# Designing a minibinder for an Acp29AB-like protein

The target is the accessory gland protein Acp29AB-like from the montium subgroup, possibly just one domain of it.

Target sequence: MLQRGLIFTIISCLLASGLAQENEASASLSSSPEHIKKQIPSSFEQIGSRFFYISRFARKNWFAAADTCRQIGGQLATIQSDEELAAISPHLKRESYWIDMNDLVANGKYVSWSTGKAATYFKWHPNQSEAKLNNEHCVDLFQAEMFYGSCFNKNLFICEAIEEN

Starting binder: MLTEKEKEKEIKKLAKVLLEISKIAAKLDEEEEKEGNELLEKLRKKHKALAKKAGEDDWEAARRLFQAANKVYDASQ

A model of the two together, with the target as the first chain:
């Protein structure tokens, strides 16, 4: 309770400062570091042509899920096709799973956090668009269909391994 | 209009705020989740204003924000 107010006050001050007054040393965002080719972590399993980690027990909000995926050497999963969804679905419980889709920047315009690029594959539950609430900006998968939800809801989640070219 | 360097400077500030929200998200209880959503909405409004000032459409604005956040995150590891 007490720590809550302090944390949000600090973040609100950072927002005010960051937009109006922040003067930072010119750290050019460096080019992506060239990664040494990494093995796919053993926690990931091959499903179709790609590797995924499917959480089984811990429920996390969308931000914590994304962070967990990064900590285990992957990223929150992007579902790319009907074929991939069908390959993943038998591995899921009848529960909601966070995936890498959000419209946090602009309502109705879904992007991946991992790439910043527009989502190209959708499988919305038929009535989902008519039920969207103002604070629902993250997407979960339930029984092979996509749903909007508050990014702070606690769900299971799906990570994908980072692929090399 | 803003230069690319000015755009990158301003988006980096917002990306840092997004990452701070992300860091505290795992520790929030239900009452703090409401405040988290309110803070996200403030971030969304400031980001939309920046995108308008930078002359960017919603897709480019989203791309810049998340790619900047990923770069900031990577630099912090």

Every structure here is a prediction, and every statement about binding is inferred from those predictions rather than measured.

## Helix 1 and the contacts along the target's N102–G116 loop

The first candidate combines K13V, L43D and R63V. In the starting binder, K13 on helix 1 rests against target G18, L43 on helix 2 grazes target L15, and R63 on helix 3 lies over target G116. Together the mutations are expected to hurt badly, and the model can no longer place the binder reliably. Putting a charged aspartate beside a target leucine is one plausible cause, but the three changes cannot be separated. The starting design remains the current lead.

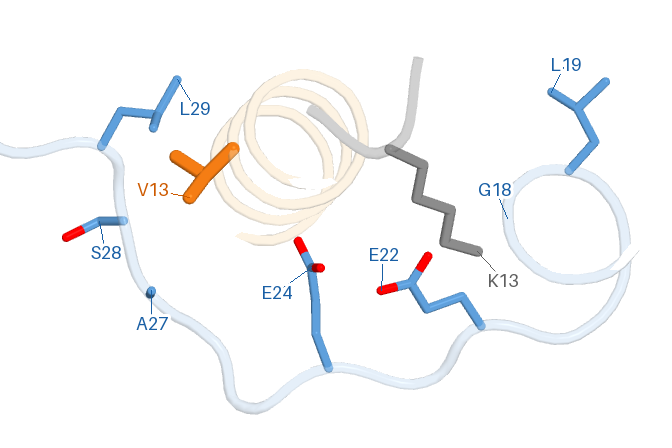
K13V overlaid on the earlier design's pose near target G18, L19 and E22, with the old side chain in gray, the new one in orange and target residues in blue. In every panel, a dashed line is a polar contact in that particular model; the text counts only contacts that most of the models share.

Next comes F66Y, on helix 3, where the phenylalanine sits against target N102, V111 and W113. This mutation is expected to hurt, so the lead keeps F66. The candidate has no dependable pose, which leaves no contacts to explain why an added hydroxyl is unwelcome in this version of the binder.

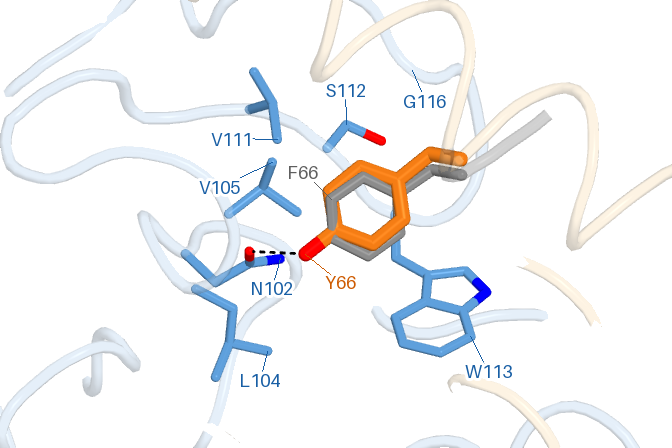
F66Y among target N102, V105, V111 and W113.

A62E changes a small helix 3 residue that nestles against target V105 and V111. The prediction is that it hurts, and it is dropped. The binding pose becomes uncertain, probably because a longer, charged side chain has little room and no good polar partner between two valines.

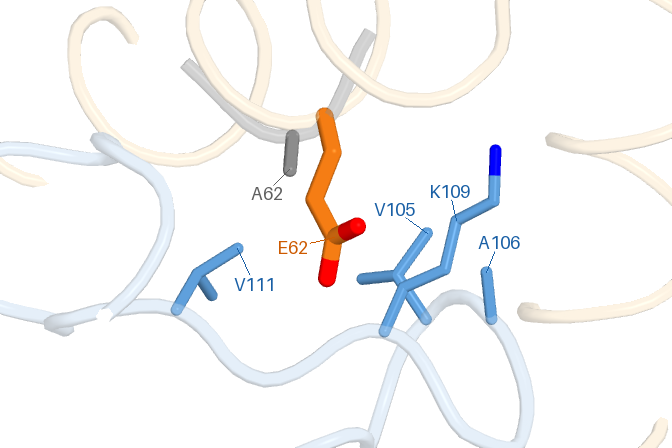
A62E beside target V105, A106, K109 and V111.

K13Q swaps the lysine lying against target G18 for a neutral side chain. It is expected to make no real difference, and the lead stays as it is. Q13 only brushes target L14, S17 and G18, while binder L40 and A69 pick up contacts with target L104 and W113, respectively. The charge at position 13 seems to matter little.

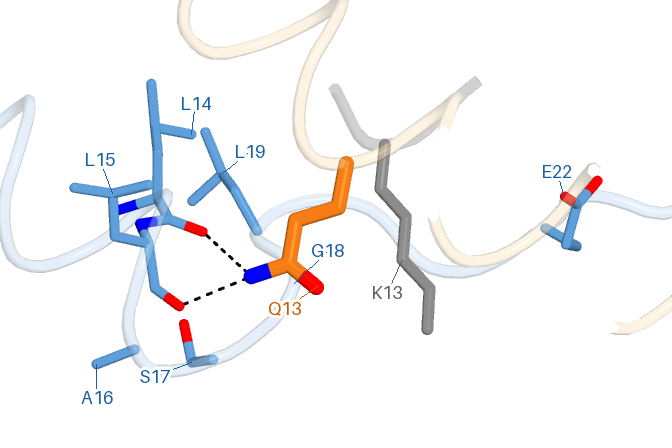
K13Q near target L14, S17 and G18.

R44K alters a well-connected residue on helix 2. The arginine hydrogen-bonds to target N107 and to the backbone of target D103 and L104, and it also leans on L104. Lysine here is expected to hurt, so R44 stays. No reliable pose emerges. Lysine keeps the positive charge, but it is shorter and lacks the flat guanidinium group, so it probably cannot reach several acceptors at once.

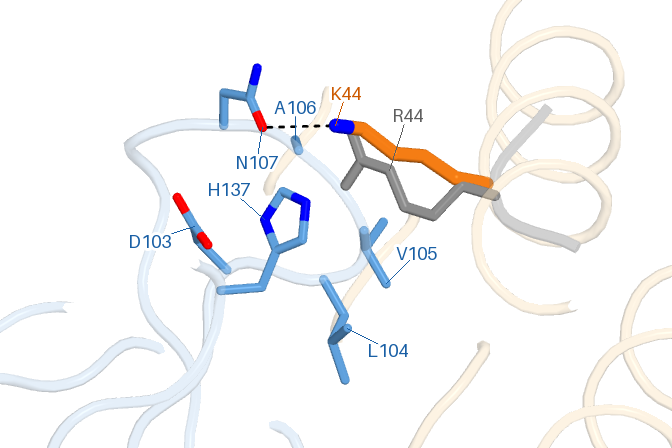
R44K next to target D103, L104, N107 and H137.

## The F63/F152 patch and the face of helix 3

The next candidate carries A25F, W59L and F66Y. On helix 1, A25 touches target F63 and F152 and makes a backbone hydrogen bond to target N61. On helix 3, W59 covers target K109, V111 and A118, and F66 meets target N102, V111 and W113. This set is expected to help a great deal, and it becomes the current lead.

F25 keeps the alanine's partners while bringing a ring to an aromatic patch, and the smaller L59 holds on to target K109 and A118. Y66 hydrogen-bonds to target N102 and extends its reach to target V105, S112 and G116. Binder L28 gains contacts with target F8 and N61, although the salt bridge from binder D58 to target K109 and a hydrogen bond from binder N70 to target W113 are lost.

No single mutation can take the credit. F66Y alone is predicted to hurt, so its value apparently depends on one or both of the other changes, which may let the binder settle where the hydroxyl finds a partner.

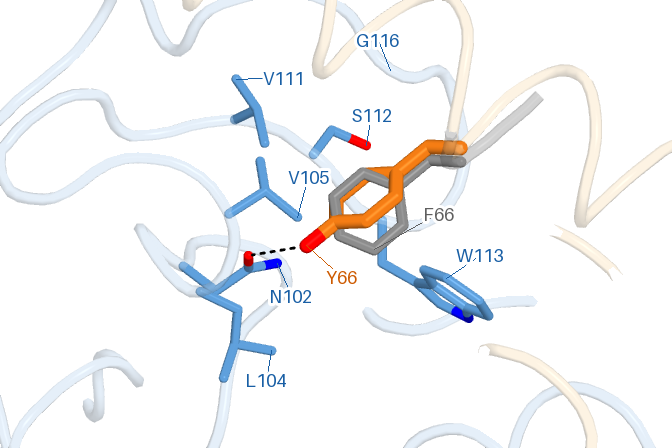
F66Y with target N102, V105, V111, S112, W113 and G116.

L28V shortens a residue in the loop after helix 1, where leucine contacts target F8 and F152 and hydrogen-bonds through its backbone to target N61. The swap is expected to hurt and is not kept. V28 retains N61 and F152 but loses F8, and binder L43 comes away from target L15. Valine is probably too short to bridge the two phenylalanines.

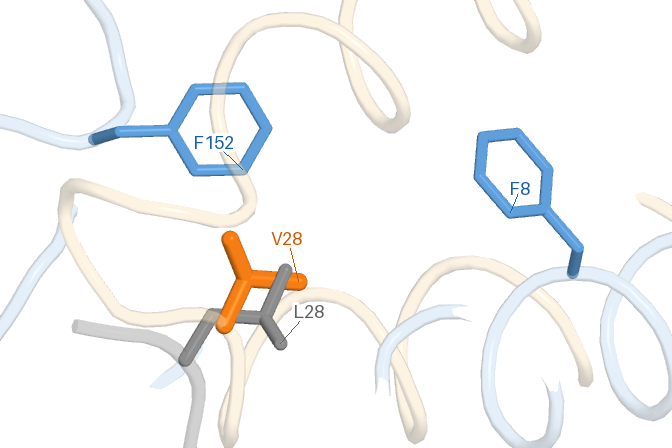
L28V with target F8 and F152.

V17M, G36L and D58W arrive together, one on each helix. V17 sits against target L15, G36 lies in light contact with target F8 and F152, and D58 touches target A106. The combination is expected to hurt severely, and the lead is unchanged. The model finds no convincing placement. All three side chains grow, so crowding is a reasonable guess, though the culprit is unknown.

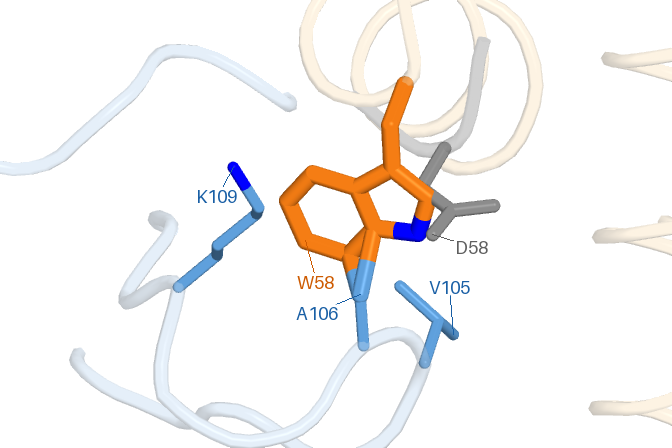
D58W near target V105, A106 and K109.

## The rim of the interface and the W113 patch

K42E reverses a charge on helix 2, at a position that only skims target S12 and L15. It is expected to help, and this candidate takes over as the current lead. E42 itself just grazes L15. Elsewhere, binder R44 gains contact with target N107 and binder H47 hydrogen-bonds to the backbone of target V105, while binder A62 loses target V111. The glutamate's own contacts do not explain the gain, so any effect is probably indirect.

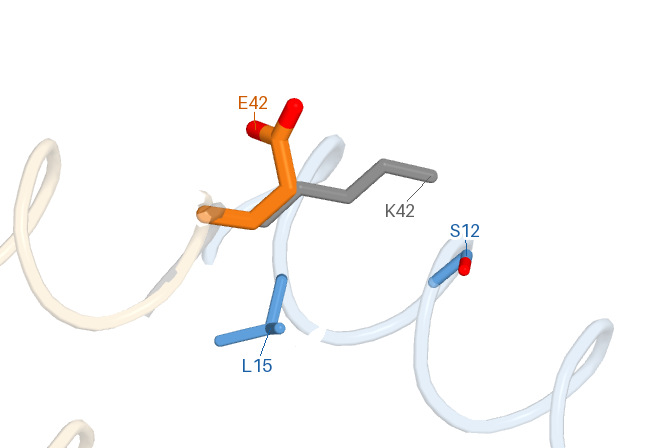
K42E beside target S12 and L15.

A26H puts a ring on helix 1 where alanine fits against target F63 and A64. Here the mutation is expected to hurt a lot, and A26 is retained. The complex has no trustworthy pose. The binder helix probably runs too close to the target at this point to admit a bulky, polar side chain.

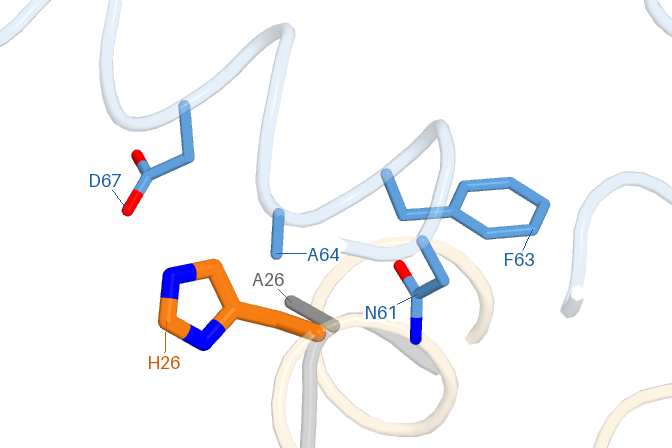
A26H overlaid on the earlier design's pose near target N61, F63, A64 and D67.

With L59K, the residue changed is the leucine resting on target K109 and A118. A large loss is predicted, so the lead keeps leucine. K59 touches the same two residues, and binder M22's future neighbor is not involved in that contact. The likely problem is charge, since lysine sets a positive group beside target K109, whereas tryptophan and leucine both offer it a neutral surface.

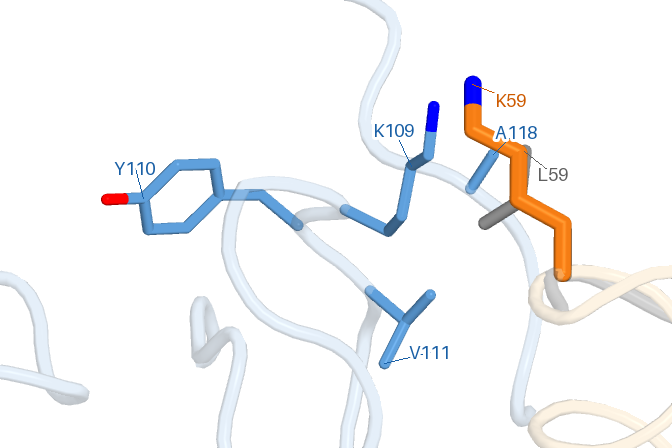
L59K near target K109, V111 and A118.

L65F enlarges a helix 3 residue that presses against target V105. It too is expected to hurt substantially and is discarded. F65 makes only marginal contact with V105, and binder L28 loses its backbone hydrogen bond to target N61. New contacts appear far away, including a salt bridge from binder E38 to target R4. The ring may fit poorly and shift the binder, a cost those additions evidently do not offset.

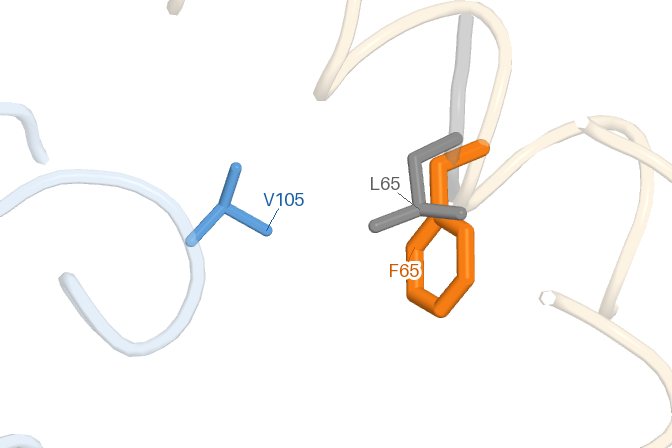
L65F next to target V105.

S22M replaces a helix 1 serine that scarcely reaches target F63 and W113. This one is expected to help, and it joins the current lead. M22 fits against target W62, F63 and W113, while binder F25 gains target F8 and binder A69 gains target W113. Binder R44 gives up its contact with target N107 and its hydrogen bond to target D103. A long, flexible, nonpolar side chain probably fills space among the aromatic rings that serine leaves empty.

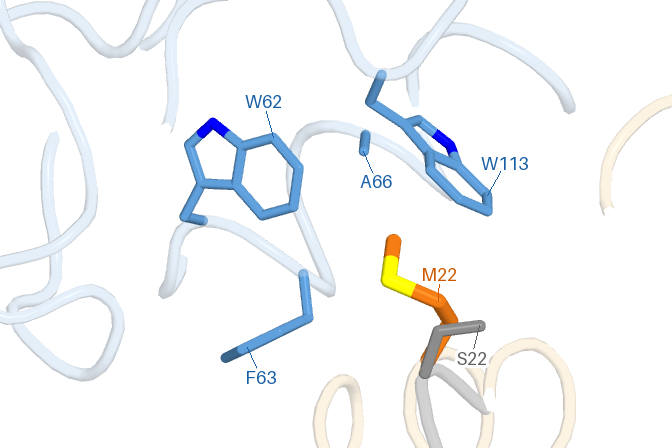
S22M among target W62, F63, A66 and W113.

E42K restores the original lysine where glutamate lightly touches target L15. The expected effect is essentially neutral, so E42 stays. K42 hydrogen-bonds to target S12, and binder L43 loses contact with target V105. Because the reversal costs so little with M22 present, the earlier gain is weak evidence that this position needs a negative charge.

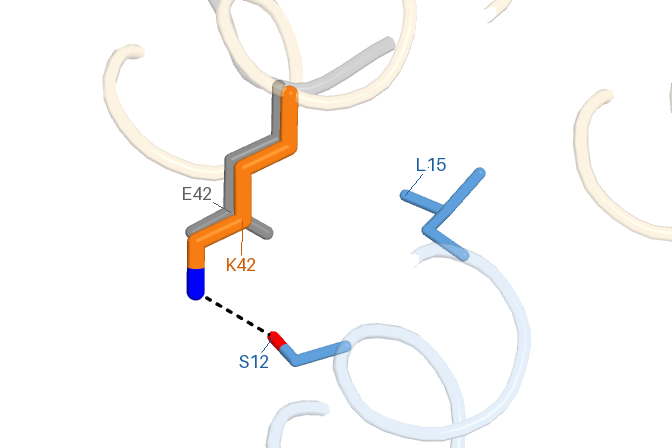
E42K beside target S12 and L15.

Another candidate brings together E10D, M22R and Y73H. E10 has no consistent target contact, M22 lies against target W62, F63 and W113, and Y73 rests on target R70. These mutations are expected to hurt heavily, and none is carried forward. D10 remains out of contact, R22 keeps only W113, and H73 hardly meets R70. Binder L59 and A69 also lose target K109 and W113, respectively. A charge in the aromatic patch is a natural suspect, but the weaker contact at position 73 could contribute.

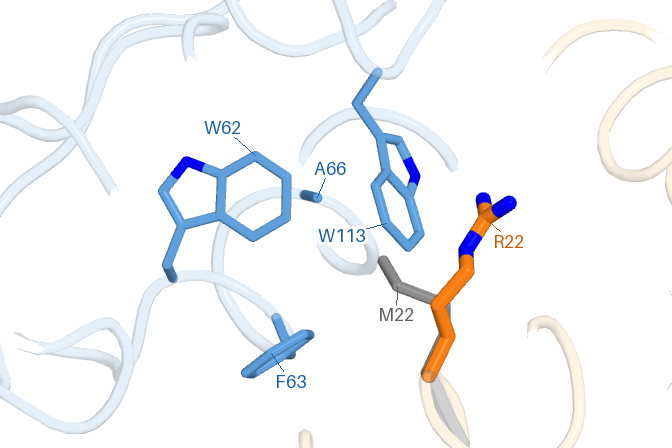
M22R among target W62, F63, A66 and W113.

F25V, G36A and Q67E are also tested as a group. F25 contacts target F8, F63 and F152, with a backbone hydrogen bond to target N61. G36 grazes target F8 and F152, and Q67 hydrogen-bonds to the backbone of target T115. The trio is expected to hurt considerably, leaving the lead in place.

V25 loses F8, A36 settles against F152, and E67 loses the hydrogen bond, plausibly because glutamate cannot donate one as glutamine does. Binder M22 also loses target W62, although a few contacts form along helix 2. Reduced aromatic packing and the missing bond could both matter, and this candidate cannot tell them apart.

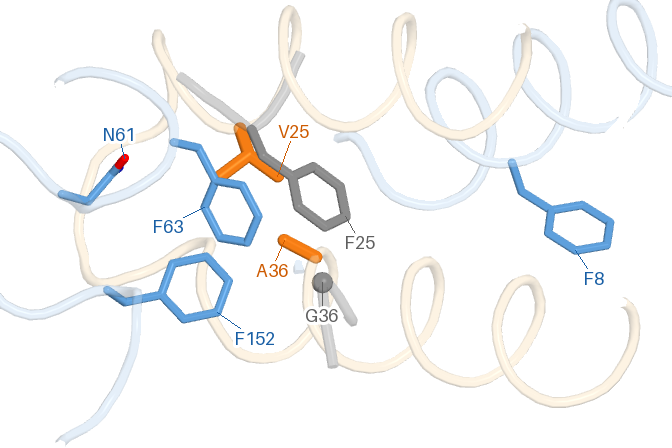
F25V and G36A with target F8, N61, F63 and F152.

## What this target wants from a binder

The best design overall is the lead that emerges from S22M, carrying S22M, A25F, K42E, W59L and F66Y. It has a confidently modelled interface and is predicted to bind far better than the starting design.

Final binder: MLTEKEKEKEIKKLAKVLLEIMKIFAKLDEEEEKEGNELLEELRKKHKALAKKAGEDDLEAARRLYQAANKVYDASQ

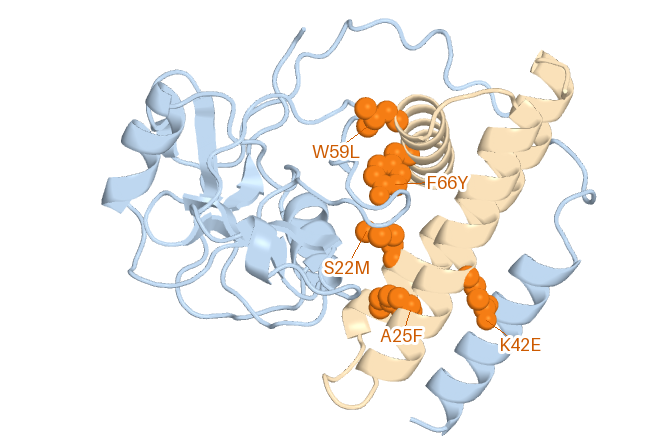
The final complex, with the target in pale blue, the binder in pale orange and the side chains that differ from the start as orange spheres.

The predictions favor nonpolar side chains with enough reach to cover the target's aromatic residues. Methionine at binder position 22 spans target W62, F63 and W113, and leucine at 28 reaches target F8 where valine does not. Phenylalanine at 25 meets target F8, F63 and F152, though it is only tested alongside other mutations.

Along the target's N102–G116 loop, they favor well-placed hydrogen-bond donors: arginine rather than lysine at binder position 44, and tyrosine at 66 in the company of F25 and L59. Binder H47, Q67 and N70 also bond to this loop's backbone in the final model, but their individual contributions are not isolated.

Close-fitting positions are best left as alanine at 26 and 62 and leucine at 65, while positions 13 and 42 look more tolerant. The predictions argue against extra bulk at those snug sites, a positive charge at 59 beside target K109, and charged side chains against the target's valines or, more tentatively, its aromatic patch.